User: The target is a bacterial PilT domain-containing protein: MELTQPLILLDTNIVLYFLGGRLANPLASGQYLVSVITEIELLSYPNLRPDEETQIIDFLNKISVVSIDSDIKKLTISLRKQYKLRLPDAIIAATAQSLNATLLTNDVRLTNLTEINIQTVQLK

The starting design is a 66-residue minibinder: MKTAEEVAKELAKKYGFEYSPSMSDAGPRTIVVYQEDDDNYYLMAYYKRNGKRIMKPLEVPKSLYQ

Structure prediction before any mutation:
């Protein structure tokens, strides 16, 4: 059977842990994505060194970066009202909800969301 | 026992991918070794499908190559 691989959305900190070699375990089987919010957060640090920027750009060129469409916008509004999330967190969570993706995050504030499957990672 | 590099090159050839020694050198359709333990080779496949970039970890049991 051609079974769909699970979709897994990485939050910004998980990307940093992955690129920094800090994950204790290999990434699980699945198809990995990030939100456009994660792209913005990674690239927007002031005084980003050229080698750091190159590493981030190379990573982003090899993974799906999900834009905010009208469905994600609606879900973001709903999640912010219900859970009082900060805007970046709400957009990332809404992206996962829209895609029916598992959100990989160590942010304990997101673990209360019932609309999204959430998994954490172990760090070295 | 085959090295992770040998396995990645074999799978790349079999499925029409390129092998890359690192993620930073990886092109648009490549297999890279990213980790290994006693039981498994862990590879990463990068490709495009329907205009979407795919990053897909692959777990390959070493028992397949003994």

How does it sit on the target?

Reply: The structures here are computed, so every effect on binding is a prediction rather than a measurement. The binder's fourth strand lies along the target, with backbone hydrogen bonds from Arg53 to target Ser64 and from Met55 to target Tyr32. The Met55 side chain nestles against target Tyr32, Phe59 and Ile63. From neighboring strands, binder Tyr34, Tyr42 and Met44 cover a patch around target Phe18 and Pro26. This design is our first reference, and any design that improves on the reference replaces it.

User: What does M23L+Y42E+R53I+I54A do?

Reply: In the reference, Met23 bonds through its backbone to target Lys62, Tyr42 touches target Pro26, Arg53 runs along target Asn61 to Ser64, and Ile54 meets target Gln31. The calculation disfavors the combination and gives no reliable pose. Lost packing may contribute, but no single change can be blamed.

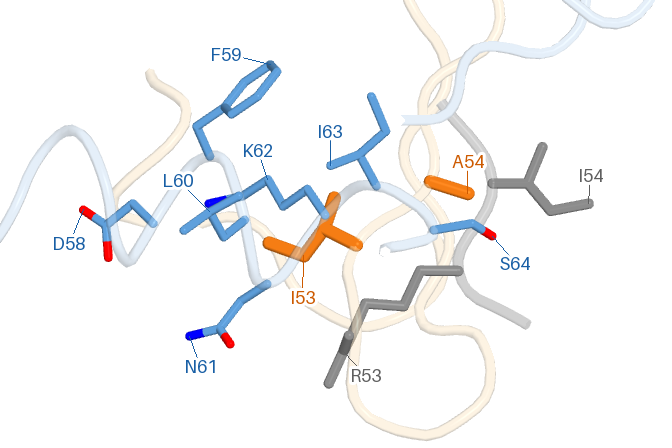
R53I and I54A are overlaid on the reference pose near target Asp58 to Ser64, with old side chains gray, new ones orange and target residues blue. Each close-up shows one of several predicted models, with close polar atoms joined by dashes; only those that persist from model to model count as bonds in the text.

User: What about M55L?

Reply: Met55 rests among target Tyr32, Phe59 and Ile63. Predicted affinity decreases with leucine, and the binder's placement becomes uncertain. Both residues are hydrophobic, so shape probably matters: flexible, unbranched methionine may fit where leucine cannot.

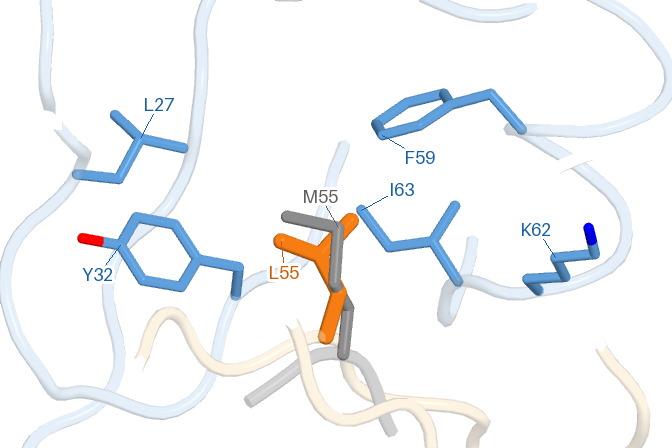
M55L is shown with target Tyr32, Phe59 and Ile63.

User: And K56E?

Reply: Lys56, on the fourth strand, lies against target Gln5. Glutamate is favored by the calculation, so this design becomes the reference. Glu56 only grazes target Gln5, Gly30 and Gln31, while binder Arg53 gains a hydrogen bond to the backbone of target Ile63. Negative charge may suit this spot, though such light contacts do not establish why.

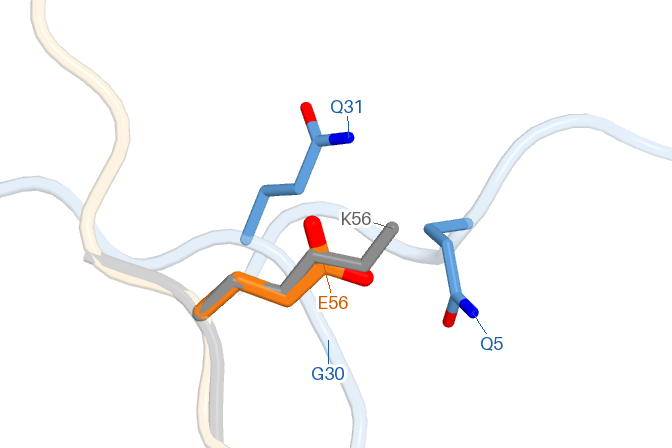
K56E appears beside target Gln5, Gly30 and Gln31.

User: How does S24K+Y47N+R49N+R53V fare?

Reply: Loop residue Ser24 brushes target Asp58. On the third strand, Tyr47 skims target Gln31 and Arg49 hydrogen-bonds to it, while Arg53 follows target Asn61 to Ser64. Predicted affinity decreases, with no dependable pose. Disturbing both arginines' contacts could be responsible, but the four effects cannot be separated.

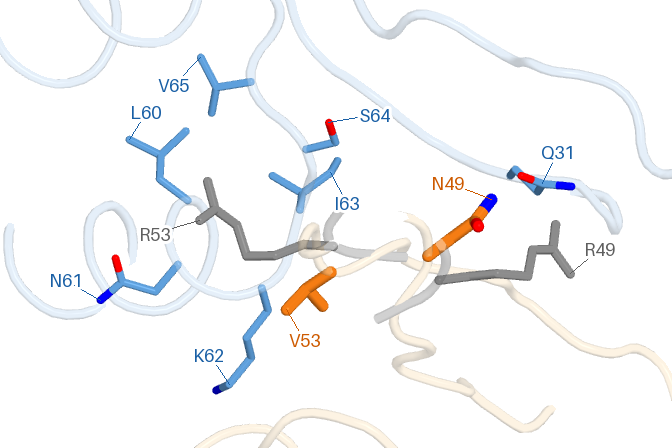
R53V and R49N are drawn with target Gln31 and Leu60 to Val65.

User: What happens with M44W?

Reply: Met44, on the third strand, leans on target Phe18. Tryptophan is strongly disfavored by the calculation, and no clear binding arrangement emerges. Its double ring is probably too bulky for the space.

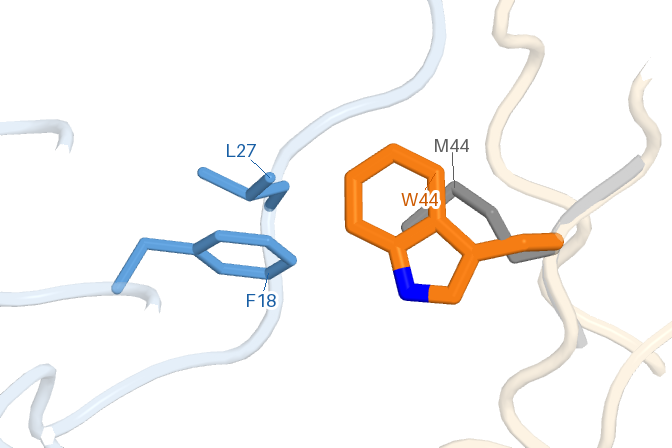
M44W is overlaid on the reference pose beside target Phe18 and Leu27.

User: And E56V?

Reply: Glu56 lightly touches target Gln5, Gly30 and Gln31. With valine, predicted affinity decreases and the pose is uncertain. Valine generally suits strands, but a short nonpolar side chain may be a poor partner for these glutamines.

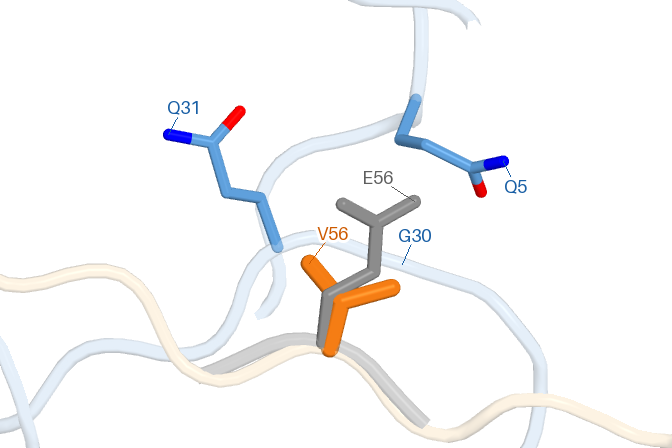
E56V is shown near target Gln5, Gly30 and Gln31.

User: What does Y34M do?

Reply: From the second strand, Tyr34 contacts target Phe18, Pro26 and Leu27, and hydrogen-bonds to that leucine's backbone. The calculation disfavors methionine. Of those contacts, Met34 keeps only target Phe18, and binder Arg53 loses its bond to target Ile63. Giving up the target loop with nothing in return is the likely cost.

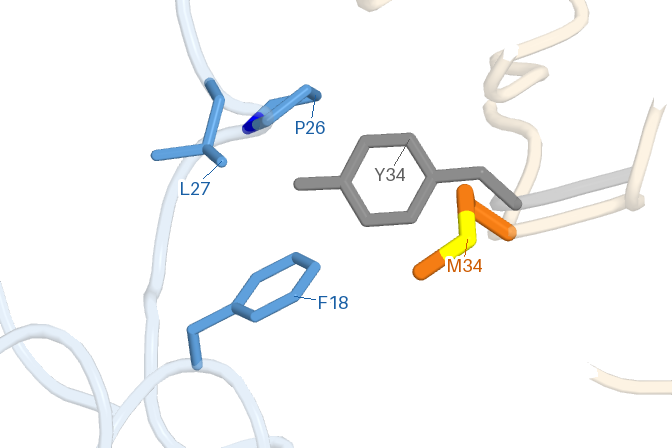
Y34M appears with target Phe18, Pro26 and Leu27.

User: How about A26Y?

Reply: Ala26 sits in a binder loop against target Lys62. Predicted affinity decreases. Tyrosine still touches that lysine, and binder Ile31 picks up a contact with target Met1, so the contacts do not explain the decline.

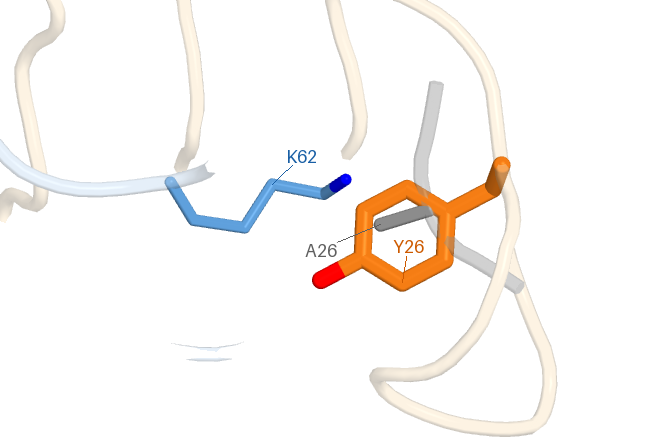
A26Y is drawn beside target Lys62.

User: What about R53S?

Reply: Arg53 lies across target Asn61, Lys62 and Ile63, with hydrogen bonds to target Ile63 and Ser64. Serine is favored by the calculation and joins K56E in the reference. It keeps the backbone pairing with target Ser64, touches target Lys62 and Ile63, and bonds to the backbone of target Asn61, although binder Ala26 loses its packing against target Lys62. A small polar residue seems sufficient where the target offers its backbone.

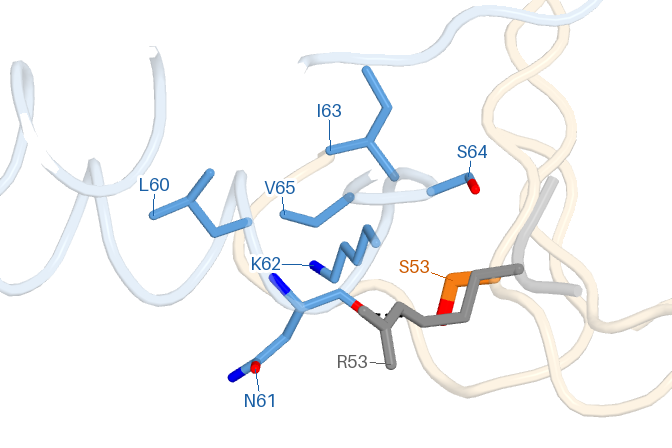
R53S is shown along target Leu60 to Val65.

User: And Y15I?

Reply: Tyr15, in the binder's helix, has no consistent contact with the target. The change is disfavored by the calculation. Isoleucine makes no steady contact either, but binder Tyr47 loses a hydrogen bond it has to target Gln31 in the reference. The effect may be indirect, through the binder's own fold.

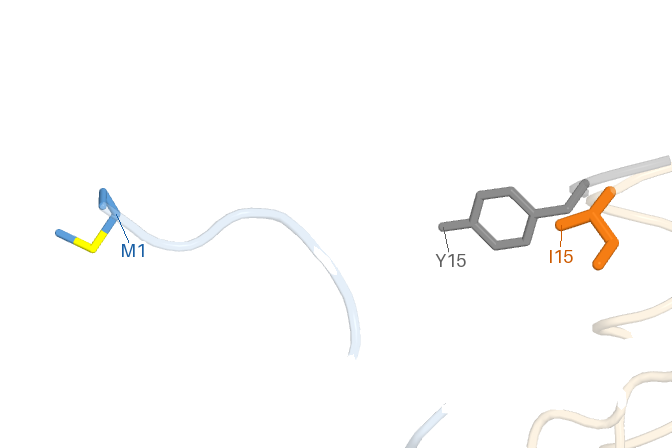
Y15I is drawn with target Met1.

User: What happens with E56K?

Reply: Glu56 now rests against target Met1 and Gln31. Restoring lysine decreases predicted affinity. Lys56 keeps only target Gln31. Elsewhere, binder Met23 trades target Phe18 for Phe59, Ala26 regains target Lys62, and Tyr47 loses its bond to target Gln31. Glutamate thus beats lysine in two backgrounds, which suggests a charge preference.

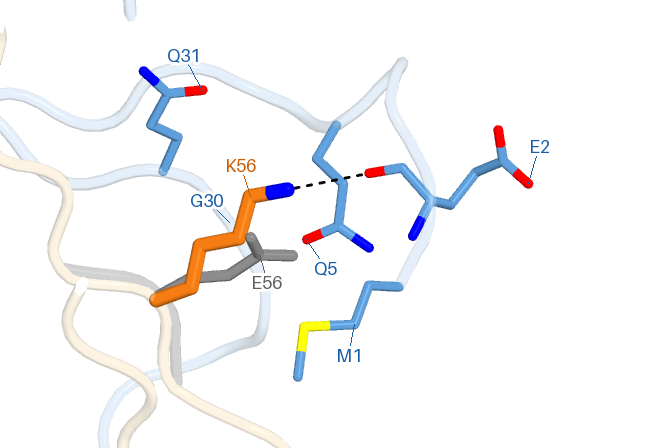
E56K appears near target Met1, Glu2, Gln5 and Gln31.

User: How does Y34M+Y42M+M55I+P57L fare?

Reply: Both tyrosines touch target Pro26, with Tyr34 also reaching target Phe18 and Leu27. Met55 meets target Tyr32, Phe59 and Ile63, and Pro57 meets target Leu27 and Tyr32. Predicted affinity decreases sharply, leaving no trustworthy pose. Y34M is already unfavorable alone, and reshaping three more hydrophobic contacts may compound the loss.

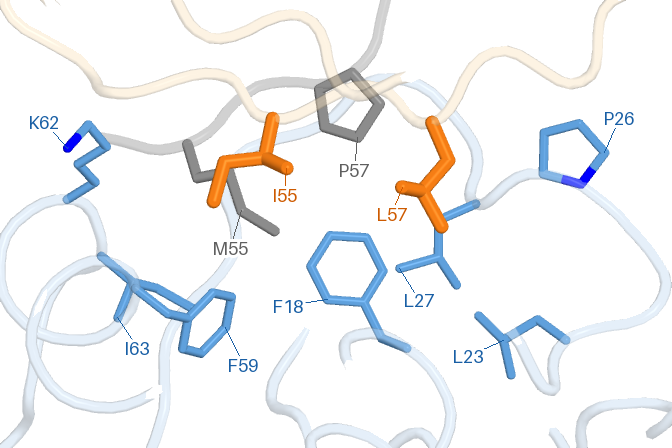
M55I and P57L are shown with target Phe18, Pro26, Leu27, Phe59 and Ile63.

User: What does P57A do?

Reply: Pro57, on the fourth strand, presses against target Leu27 and Tyr32. Predicted affinity increases, and alanine is carried into the reference. Ala57 keeps the contact with target Tyr32 and forms a backbone hydrogen bond with target Gly30, while binder Glu56 gains a bond to target Gln5. Proline lacks a backbone NH, so replacing it probably lets the strand pairing extend.

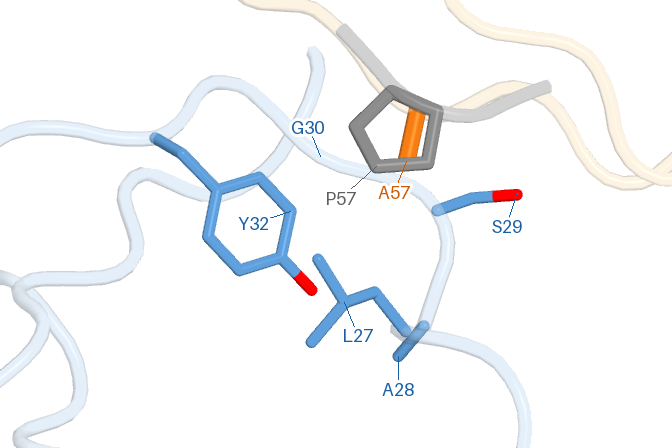
P57A is drawn beside target Leu27 to Gly30 and Tyr32.

User: And R49K?

Reply: In this reference, Arg49 only brushes target Gln31. Predicted affinity is about the same, so arginine stays. Lysine has no lasting target contact, and there is probably little to lose in a swap that preserves charge.

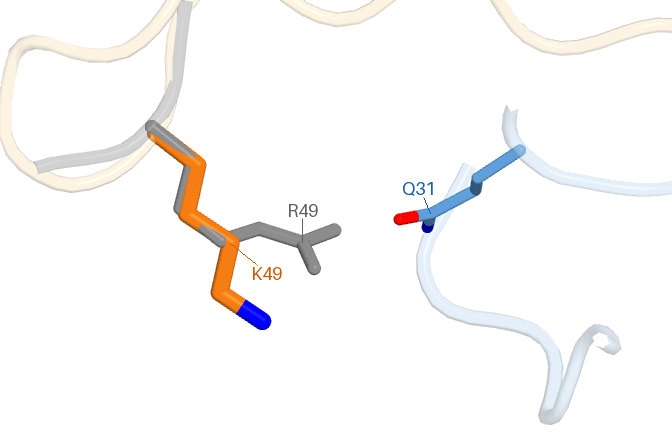
R49K appears with target Gln31.

User: What about S53K?

Reply: Ser53 hydrogen-bonds to target Asn61 and Ser64 and touches target Lys62 and Ile63. The calculation shows no clear preference, and the reference keeps serine. Lysine preserves the bond to target Asn61 and the backbone pairing with target Ser64, which may matter more than side-chain length.

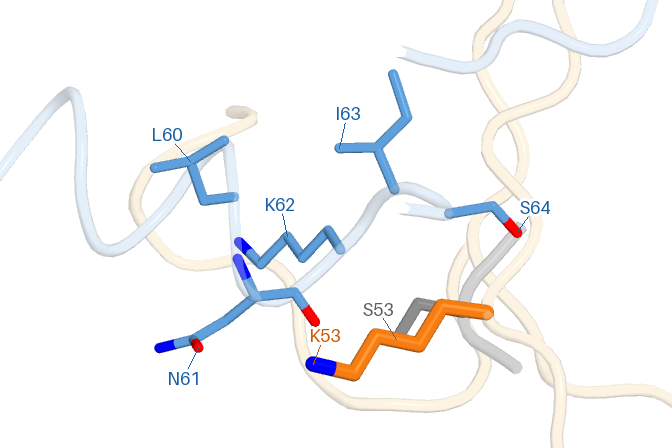
S53K is shown along target Leu60 to Ser64.

User: What happens with A26K+M55Y+E56H+A57H?

Reply: Ala26 bonds through its backbone to target Lys62, and Met55 sits among target Tyr32, Phe59 and Ile63. Glu56 engages target Gln5 and Gln31, while Ala57 pairs with target Gly30. This design is heavily disfavored by the calculation and cannot be placed reliably. Three consecutive rings may crowd the pairing strand, though none of the changes is isolated.

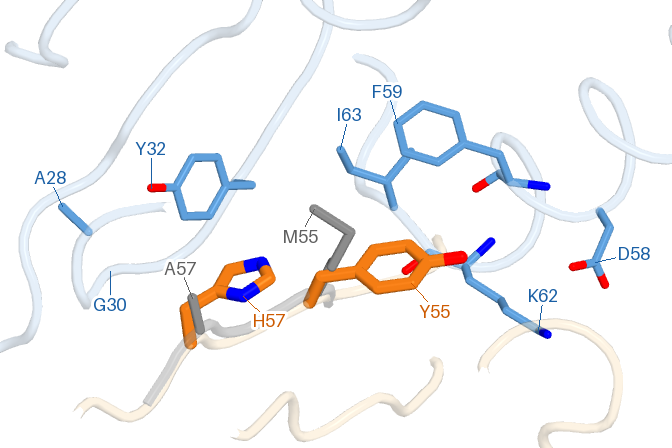
M55Y and A57H are overlaid on the reference pose near target Gly30, Tyr32, Phe59 and Ile63.

User: How does Y34D+M44F+Y46F+S53R fare?

Reply: Tyr34 contacts target Pro26 and Leu27, Met44 touches target Phe18, Tyr46 lies against target Lys62, and Ser53 follows target Asn61 to Ser64. Predicted affinity increases, and all four changes enter the reference.

Phe44 reaches both target Phe18 and Leu27, Phe46 retains target Lys62, and Arg53 hydrogen-bonds to the backbones of target Leu60, Asn61 and Ile63. Binder Met55 also gains target Phe18. On the other hand, Asp34 only skims the target loop, and binder Tyr47 loses its bond to target Gln31. Fuller hydrophobic packing and the arginine's bonds may outweigh those losses, but the credit belongs to the set.

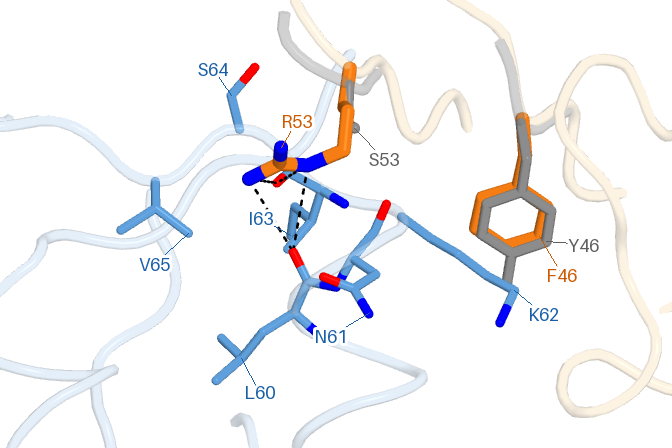
S53R and Y46F are drawn with target Leu60 to Val65.

User: And R53K?

Reply: Arg53 bonds to the target backbone at Leu60, Asn61 and Ile63 and pairs with target Ser64. Lysine leaves predicted affinity essentially unchanged, so the reference stands. It keeps the packing and the bonds to target Asn61 and Ser64, suggesting that arginine's additional bonds contribute little.

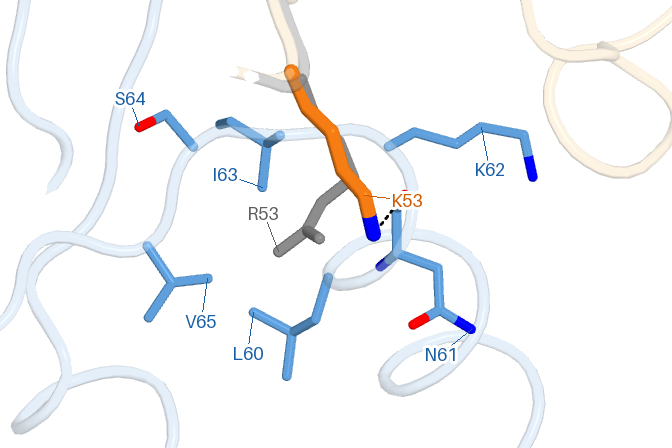
R53K appears beside target Leu60 to Val65.

User: Which design comes out best overall?

Reply: The current reference, which differs from the start by Y34D+M44F+Y46F+K56E+P57A, with position 53 back at arginine. Its predicted affinity is far higher than the starting design's, and its interface is modeled with confidence.

Its sequence is: MKTAEEVAKELAKKYGFEYSPSMSDAGPRTIVVDQEDDDNYYLFAFYKRNGKRIMEALEVPKSLYQ

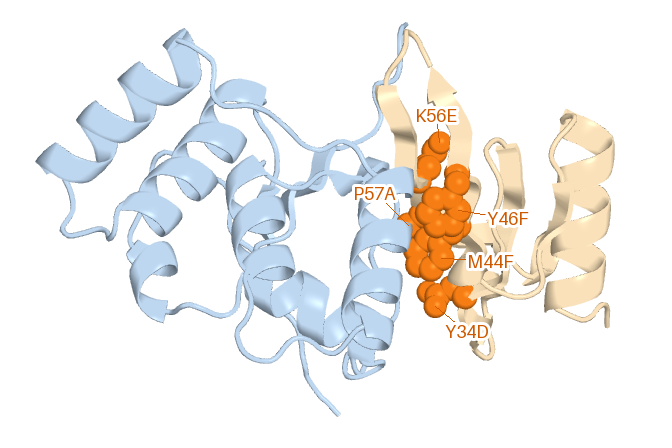
The whole complex shows the target in pale blue and the binder in pale orange, with side chains that differ from the start as orange spheres.

User: What does this target want from a binder?

Reply: The predictions favor a strand that pairs with the target's backbone, joining binder positions 53, 55 and 57 to target Ser64, Tyr32 and Gly30, respectively. Position 53 accepts polar serine, lysine or arginine. Position 55 favors methionine against target Tyr32, Phe59 and Ile63, position 56 favors glutamate near target Gln5 and Gln31, and position 57 favors alanine with its available backbone NH.

Beside that strand, the best predicted design covers target Phe18 and Leu27 with Phe44, target Pro26 with Tyr42, and target Lys62 with Phe46 and Ala26. Both phenylalanines, like Asp34, have support only as part of a combination.

The calculation argues against leucine at binder position 55, tryptophan at 44, lysine or valine at 56, proline at 57, tyrosine at 26 and methionine at 34. It also favors keeping binder Tyr15 over isoleucine, even though neither has a steady contact with the target.